# Nanobody design against a WGR domain-containing protein from Methylobacterium tardum

Target sequence: MQSQCVTYRVLERLDGRFDIEVTGTNGFTVQREGFTSVTEADAALRDLRAALSIRRWHLVPQGGPALA

Starting nanobody, numbered sequentially along the chain: QVQLQESGGGLVQAGGSLRLSCAASGRTSSIKNMGWFRQAPGKEREFVATINLSDGSTYYTDSVKGRFTISRDNAKNTVYLQMNSLKPDDTAVYYCAAYNLDFRVKGNEELYDYWGQGTQVTVSS

Modelled complex:
Amino acid sequence: MQSQCVTYRVLERLDGRFDIEVTGTNGFTVQREGFTSVTEADAALRDLRAALSIRRWHLVPQGGPALA
Amino acid sequence: QVQLQESGGGLVQAGGSLRLSCAASGRTSSIKNMGWFRQAPGKEREFVATINLSDGSTYYTDSVKGRFTISRDNAKNTVYLQMNSLKPDDTAVYYCAAYNLDFRVKGNEELYDYWGQGTQVTVSS
């Protein structure tokens, strides 16, 4: 597979913390929970996007372009 | 780079126990998670368990929950897989694997950066 898109969502919990959930087309999942701020979550997303891009996987927000 | 060396495999009767070890060497500060995969004859390799080396949190595939325990000894750069209540279906080559992300990766081998050579576990009925 030359490249693929995987989708993410940032979910705010009732206690004010944030979770990141990433899903793909093959039941692929990656997650990290309990960020104390959106700034912390955004930094983790940047790191994840970079790591996935090396493998030609494109991290897009849920509701973005249709996955092929 | 990082080298992973498994040990502890062998032949065991159903209902028995084994403990696998995986020692990491080299640039071990670059790995954030270690875990285990297994491959039975004629099947695709499957995820078993992973542990975050920083906070000790663990994740297991459903078929091993309650029977297997992954643990770490950071002073020795080693992780262990304690396998209890073994079944013939657990027969496989067990691979140690590691990755450099502070996210939990579930089952996708492509995100694991380093791999051991494998150790055979055989569970007889």

All structures and binding changes described here were predicted by computation, not observed in experiments.

## CDR3 and the target's helical face

Trial 1 made p.Leu111Asn in the starting nanobody, which served as the first parent (the best design so far). This CDR3 leucine lay against the target's Phe28, Leu52 and Arg55. The binder bearing the mutation was predicted to stick to the target worse than the parent. No reliable pose emerged, and a polar amide was probably a poor substitute for leucine on this largely hydrophobic patch.

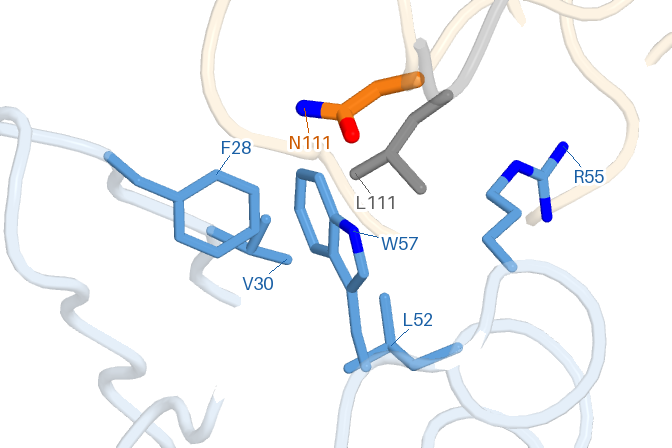
p.Leu111Asn laid onto the parent's pose near target Phe28, Leu52 and Arg55, with the old side chain gray, the new one orange and target residues blue. In every panel, a dashed line is a polar contact in that particular model; the description keeps to bonds found in a majority of the models.

Trial 2 combined p.Leu101Tyr and p.Arg104Met. Leu101 touched the target's helix at Leu48 and Ala51, while Arg104 rested on target Gln31 and shared a backbone hydrogen bond with it. The pair appeared detrimental to predicted binding. The variant could not be placed with confidence, so the cost could have come from the added hydroxyl, the lost positive charge or both.

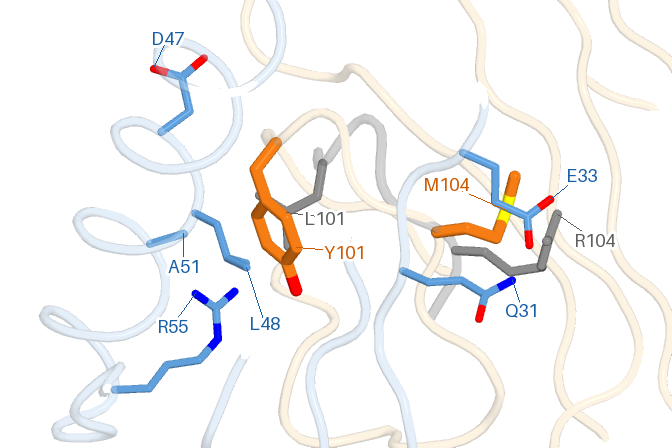
p.Leu101Tyr and p.Arg104Met near target Gln31, Glu33, Leu48 and Ala51.

Trial 3 paired p.Phe103Ile with p.Glu110Asp. Phe103 sat between the target's strands and helix, among Ile20, Val30, Gln31, Arg32, Ala44 and Leu48, and Glu110 leaned on target Trp57. This variant's computed binding was weaker than the parent's. Its pose was uncertain. Isoleucine may have underfilled the pocket, although the shorter acid at 110 could also have contributed.

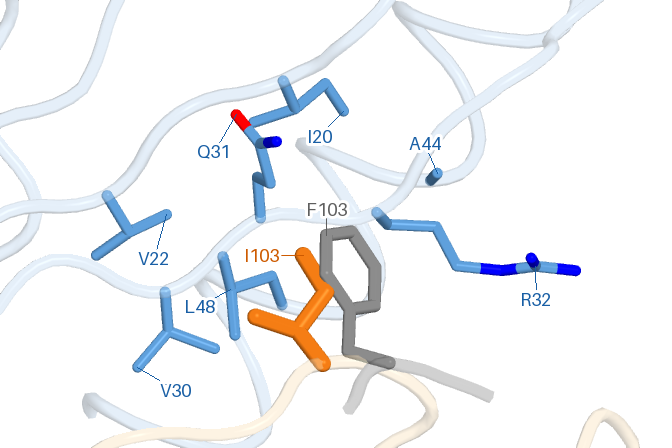
p.Phe103Ile among target Ile20, Val30, Arg32, Ala44 and Leu48.

Trial 4 reversed two charges with p.Glu110Arg and p.Asp113Lys. Glu110 touched target Trp57, and Asp113 formed a salt bridge with target Arg55. Versus the parent, the variant was predicted to bind worse. It had no dependable pose. Lysine at 113 would trade attraction to Arg55 for repulsion, a plausible cause that this trial did not isolate.

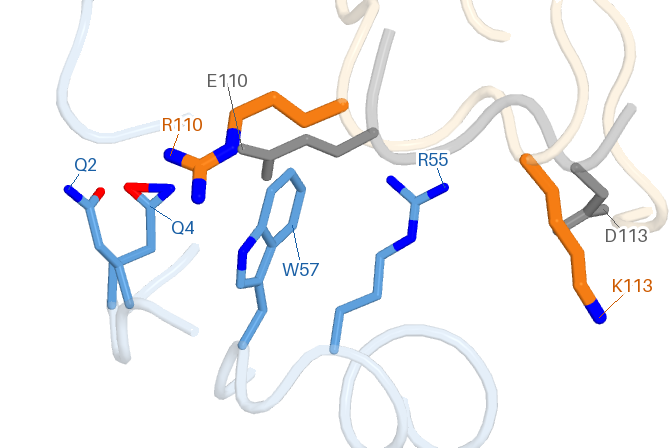
p.Glu110Arg and p.Asp113Lys near target Arg55 and Trp57.

Trial 5 tested p.Leu101Ile alone, at the leucine resting on target Leu48 and Ala51. When it was introduced into the parent, predicted binding held roughly steady. Isoleucine only grazed those residues, which suggested that leucine's closer contact had added little. The starting nanobody remained the parent.

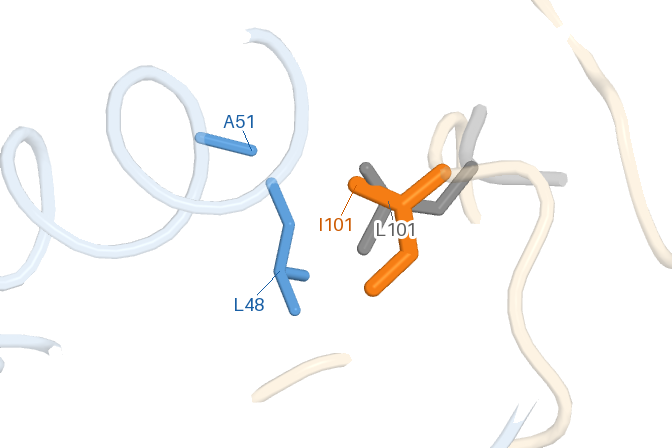
p.Leu101Ile beside target Leu48 and Ala51.

## The strand edge and the helix–strand pocket

Trial 6 introduced p.Lys106Gln and p.Asn108Val. Lys106 had a backbone hydrogen bond with target Thr29 and both touched and hydrogen-bonded to target Gln31. Asn108 lay against target Phe28 and Trp57. In the model, the pair appeared to leave the binder better at binding the target, and both mutations were carried forward. Gln106 kept the backbone bond but let go of Gln31, while Val108 met the same aromatic rings as before. Valine's nonpolar surface probably suited those rings better than an amide, though either mutation could have supplied the gain.

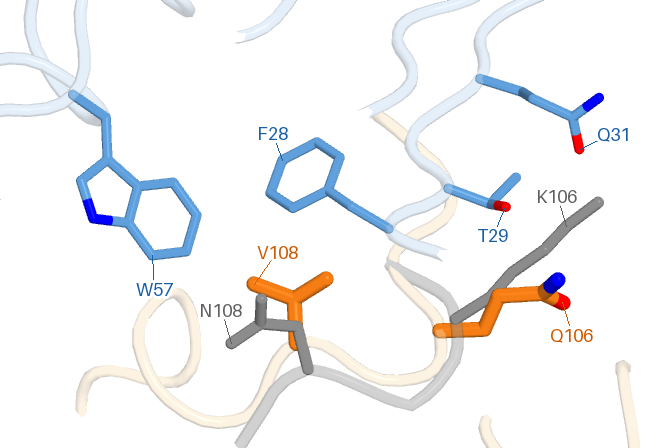
p.Lys106Gln and p.Asn108Val with target Phe28, Thr29, Gln31 and Trp57.

Trial 7 made p.Leu101Trp, again replacing the leucine on target Leu48 and Ala51. The binder bearing it was predicted to stick far worse than the parent. No convincing pose was found. The fused rings of tryptophan may have been too large to fit against this part of the helix.

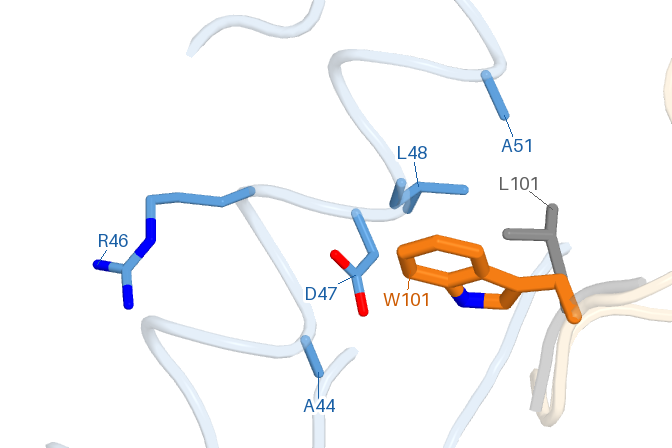
p.Leu101Trp laid onto the parent's pose near target Asp47, Leu48 and Ala51.

Trial 8 made p.Phe103Trp, at the ring enclosed by target Ile20, Val30, Gln31, Arg32, Ala44 and Leu48. The mutation appeared beneficial to predicted binding and joined the parent. Trp103 kept those contacts, reached target Phe35 and Leu45, and hydrogen-bonded to the backbone of Ala44. The pocket seemed to have room for the larger ring, along with a partner for the indole NH, a donor that phenylalanine lacks.

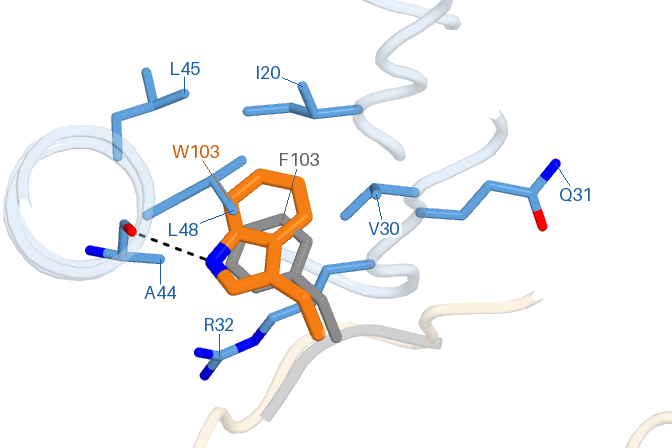
p.Phe103Trp among target Ile20, Val30, Arg32, Ala44, Leu45 and Leu48.

## Around target Gly27 and Trp57

Trial 9 tested p.Gly107Pro, where the glycine only brushed target Gly27 and Thr29. This variant's computed binding was much weaker than the parent's. It gave no trustworthy pose. So slight a contact could hardly explain the drop, but proline restricts the backbone and removes its NH, which may have distorted CDR3.

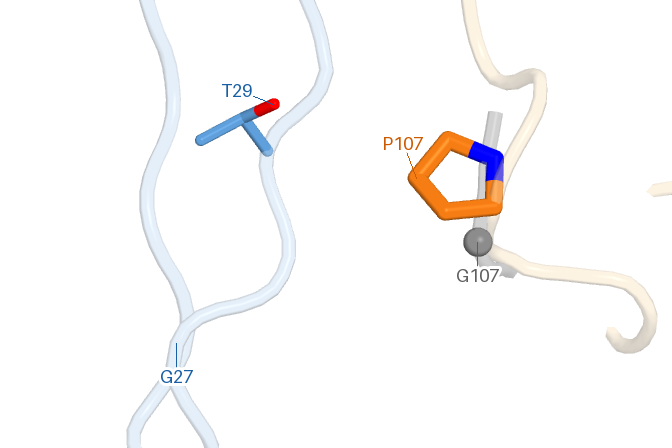
p.Gly107Pro near target Gly27 and Thr29.

Trial 10 combined p.Gly107His, at that same lightly touching glycine, with p.Glu110Lys, at the glutamate on target Trp57. Versus the parent, the variant was predicted to bind better, and it became the new parent. His107 settled against target Gly27. Lys110 stayed on Trp57, and its backbone hydrogen-bonded to target Arg55. Histidine may have covered loop surface that glycine left bare, and lysine's long, positively tipped chain can suit an aromatic face, but their contributions were not separated.

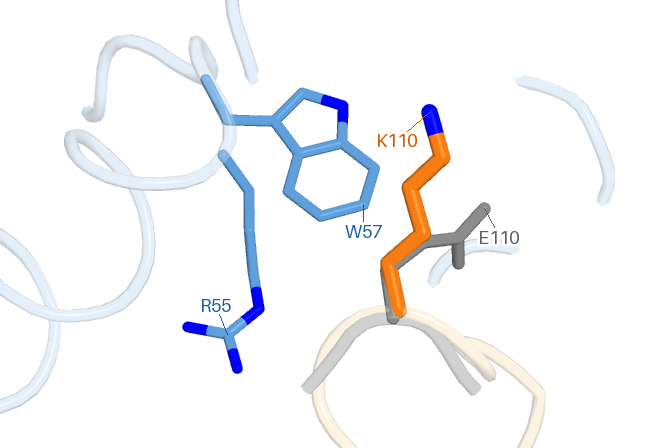
p.Glu110Lys beside target Arg55 and Trp57.

Trial 11 paired p.Gln106Lys with p.Val108Thr. Gln106 touched target Thr29 and shared a backbone hydrogen bond with it, while Val108 spanned target Phe28 and Trp57. When both mutations were introduced into the parent, predicted binding declined. Thr108 kept Phe28 but lost Trp57. Lys106 held on to Thr29 and regained its contact and hydrogen bond with target Gln31, while the binder's Arg104 lost its packing and a hydrogen bond there, as well as a salt bridge with target Glu33. Either the more polar residue at 108 or the disturbance of Arg104 could have been responsible.

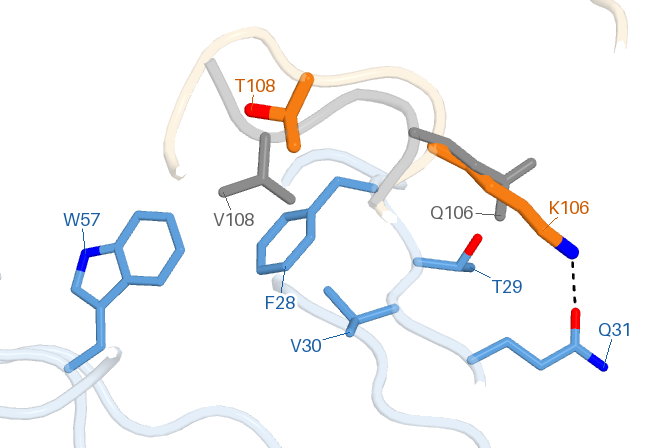
p.Gln106Lys and p.Val108Thr with target Phe28, Thr29, Gln31 and Trp57.

Trial 12 made p.His107Gly together with p.Val108Thr. His107 rested on target Gly27, and Val108 on target Phe28 and Trp57. In the model, the pair appeared to leave the binder worse at binding the target. Gly107 made only faint contact with Phe28, and Thr108 again missed Trp57. That repeated loss suggested that a hydroxyl was a poor replacement for valine's methyl group, though threonine was never tested alone.

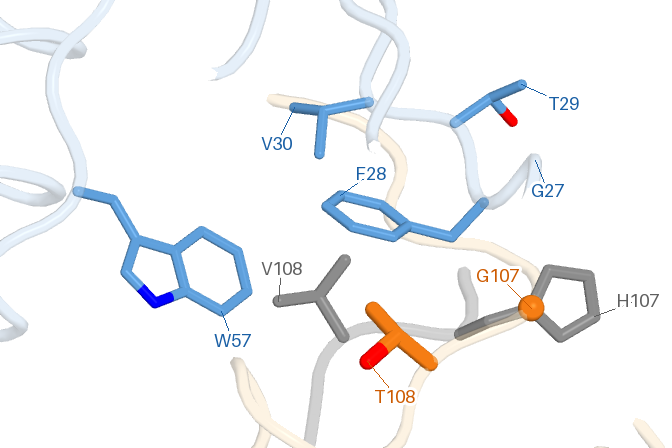
p.His107Gly and p.Val108Thr with target Gly27, Phe28 and Trp57.

## The helix surface and neighboring strands

Trial 13 introduced p.Leu101Phe and p.Asp113Phe. In this parent, Leu101 touched only target Ala51, and Asp113 held its salt bridge with target Arg55. The binder bearing both mutations was predicted to stick better than the parent, and both were kept. Phe101 contacted target Leu48 and Ala51, and Phe113 lay across Ala51, Ile54 and Arg55. Nearby, the binder's Lys110 gained contact with Arg55, while its Leu111 left Arg55 and picked up target Phe28. Covering more of the helix with nonpolar rings probably outweighed the lost salt bridge.

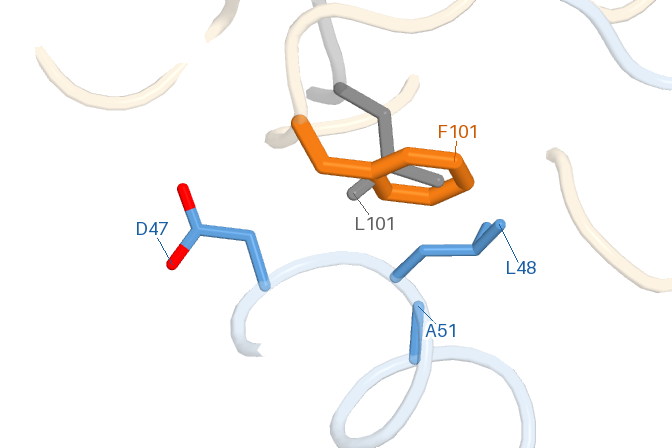
p.Leu101Phe beside target Asp47, Leu48 and Ala51.

Trial 14 combined p.Phe101Tyr and p.Asp102Pro. Phe101 sat on target Leu48 and Ala51, while Asp102 lay against target Arg32, holding it through a salt bridge and a backbone hydrogen bond. The pair appeared highly detrimental to predicted binding. No pose could be assigned with confidence. Proline would remove the charge pairing and constrain the backbone next to the binder's Trp103. Tyrosine could not be cleared either, having also appeared in trial 2.

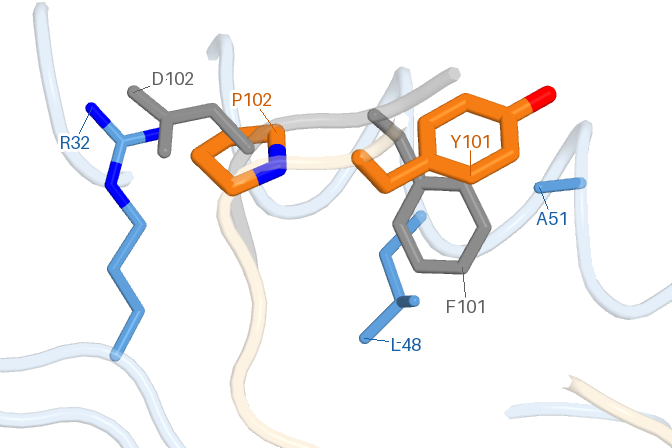
p.Phe101Tyr and p.Asp102Pro near target Arg32, Leu48 and Ala51.

Trial 15 tested p.Gln106Lys alone, at a glutamine that now just skimmed target Thr29 and Gln31. This variant's computed binding was weaker than the parent's. Lys106 hydrogen-bonded to Gln31, but the binder's Arg104 lost a hydrogen bond to that residue and its salt bridge with target Glu33, as in trial 11. The two positive side chains seemed to compete for one site, so the new bond came at a neighbor's expense.

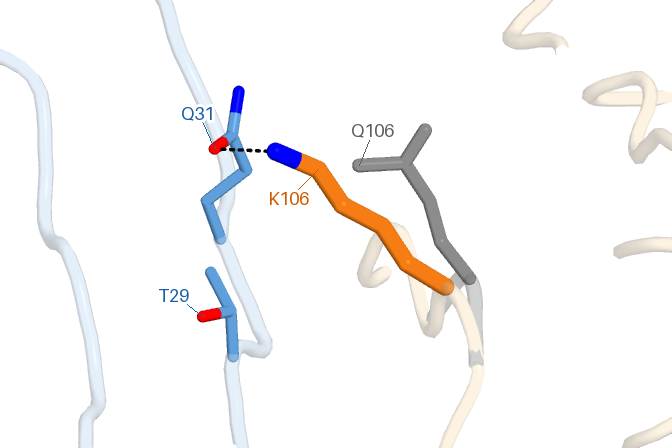
p.Gln106Lys beside target Thr29 and Gln31.

Trial 16 paired p.His107Leu with p.Val108Ser. His107 touched target Gly27 and hydrogen-bonded to its backbone, while Val108 contacted target Phe28 and Trp57. Versus the parent, the variant was predicted to bind far worse. Its placement was unreliable. Leucine's side chain cannot hydrogen-bond, and serine offers aromatic rings little nonpolar surface, so both mutations may have mattered.

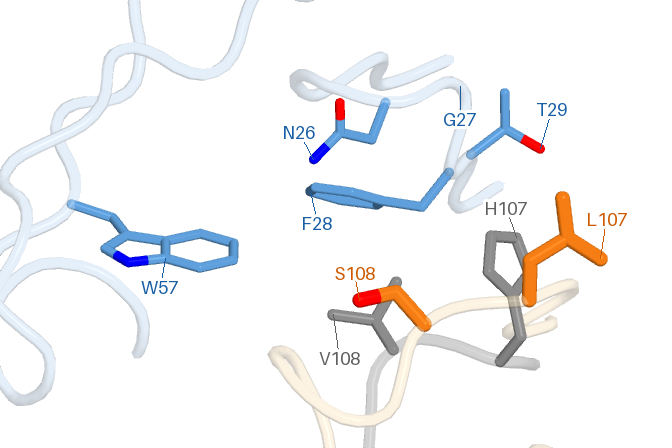
p.His107Leu and p.Val108Ser near target Gly27, Phe28 and Trp57.

## The patch around target Ile54 and Arg55

Trial 17 made p.Phe113Met, replacing the ring on target Ala51, Ile54 and Arg55. When it was introduced into the parent, predicted binding declined. Met113 found no lasting contact with the target. Elsewhere, the binder's Trp103 lost touch with target Phe35, its Arg104 lost a hydrogen bond to target Gln31, and its Lys110 slipped off Arg55. Hydrophobicity alone seemed insufficient, and the flat, rigid ring may have helped seat the whole loop.

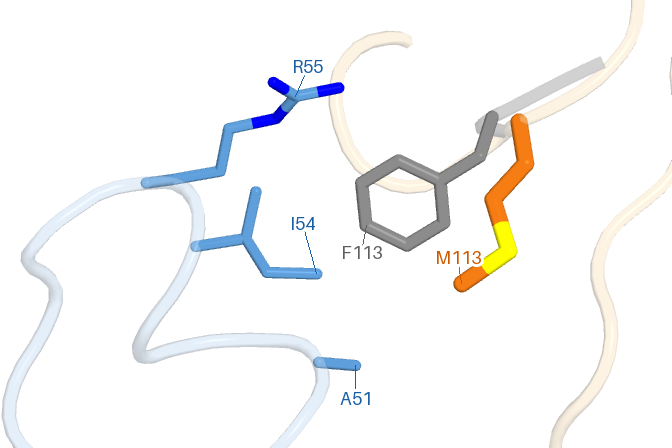
p.Phe113Met near target Ala51, Ile54 and Arg55.

Trial 18 restored the starting residue with p.Phe113Asp, again removing the ring from target Ala51, Ile54 and Arg55. In the model, this appeared to leave the binder much worse at binding the target. Asp113 re-formed the salt bridge with Arg55, but the binder's Trp103, Arg104 and Lys110 suffered the same losses as with methionine. The charge pair was apparently worth much less than the ring's packing, which supported a real role for Phe113 in the gain of trial 13.

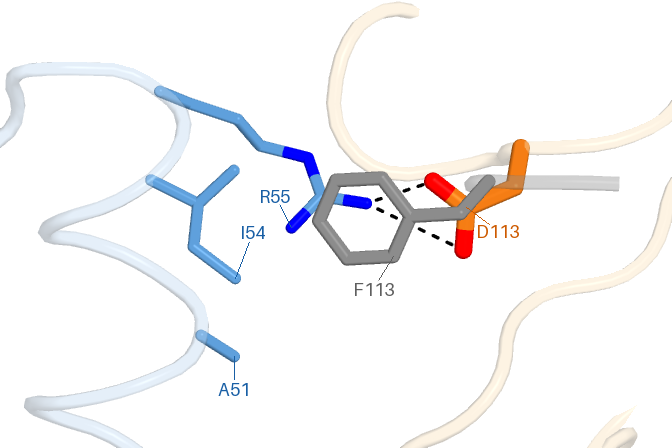
p.Phe113Asp beside target Ala51, Ile54 and Arg55.

Trial 19 combined p.Val108Leu and p.Phe113Leu. Val108 lay on target Phe28 and Trp57, and Phe113 on target Ala51, Ile54 and Arg55. The binder bearing both mutations was predicted to stick far worse than the parent. It yielded no credible pose. Both sites stayed hydrophobic, so shape was the likelier problem: leucine may have been too long at 108, too unlike a flat ring at 113, or both.

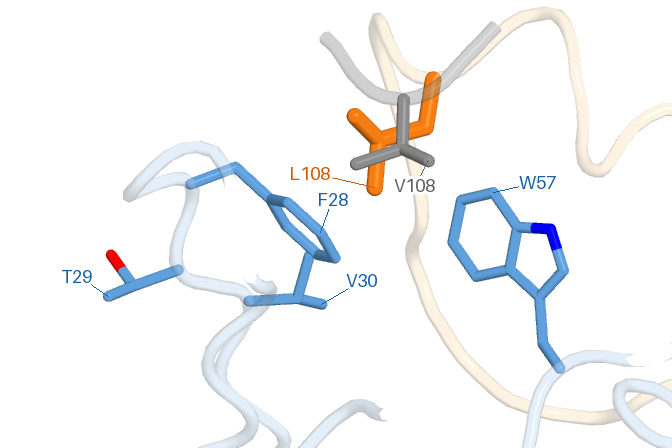
p.Val108Leu near target Phe28, Val30 and Trp57.

## The resulting complex

The best design overall came from trial 13 and carried p.Leu101Phe, p.Phe103Trp, p.Lys106Gln, p.Gly107His, p.Asn108Val, p.Glu110Lys and p.Asp113Phe. It was predicted to bind far better than the starting nanobody, through a confidently modelled interface formed by CDR3.

Final sequence: QVQLQESGGGLVQAGGSLRLSCAASGRTSSIKNMGWFRQAPGKEREFVATINLSDGSTYYTDSVKGRFTISRDNAKNTVYLQMNSLKPDDTAVYYCAAYNFDWRVQHVEKLYFYWGQGTQVTVSS

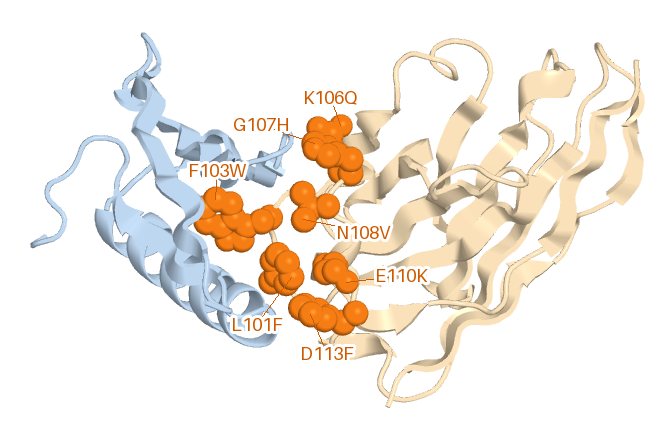
The whole final complex, with the target pale blue, the binder pale orange and side chains that differ from the start shown as orange spheres.

## What the target wants from a binder

The predictions favored aromatic side chains on and beside the target's helix, with the clearest evidence at binder positions 103 and 113. Tryptophan at 103 filled the helix–strand pocket and hydrogen-bonded to the backbone of target Ala44. Phenylalanine at 113 covered target Ala51, Ile54 and Arg55 and outperformed both methionine and aspartate. At 101, the best design had phenylalanine, though its own benefit was never isolated, and leucine and isoleucine were about equal.

Around target Phe28 and Trp57, the predictions favored nonpolar packing by the binder's Val108 and Leu111. They also favored Lys110, lying over target Trp57, and His107, bonded to the backbone of target Gly27, although these two arrived together. Along the strands, the preferred design kept the binder's Asp102 paired with target Arg32, its Arg104 with target Gln31 and Glu33, and its Val105 on target Val30. Neutral glutamine at 106 seemed to leave Arg104 undisturbed.

Individually, the predictions disfavored tryptophan at 101, lysine at 106, proline at 107, asparagine at 111, and methionine or aspartate at 113. Tyrosine at 101, proline at 102, isoleucine at 103, and threonine, serine or leucine at 108 also appeared only in variants predicted to bind worse, but always alongside another mutation, so the case for avoiding them was less certain.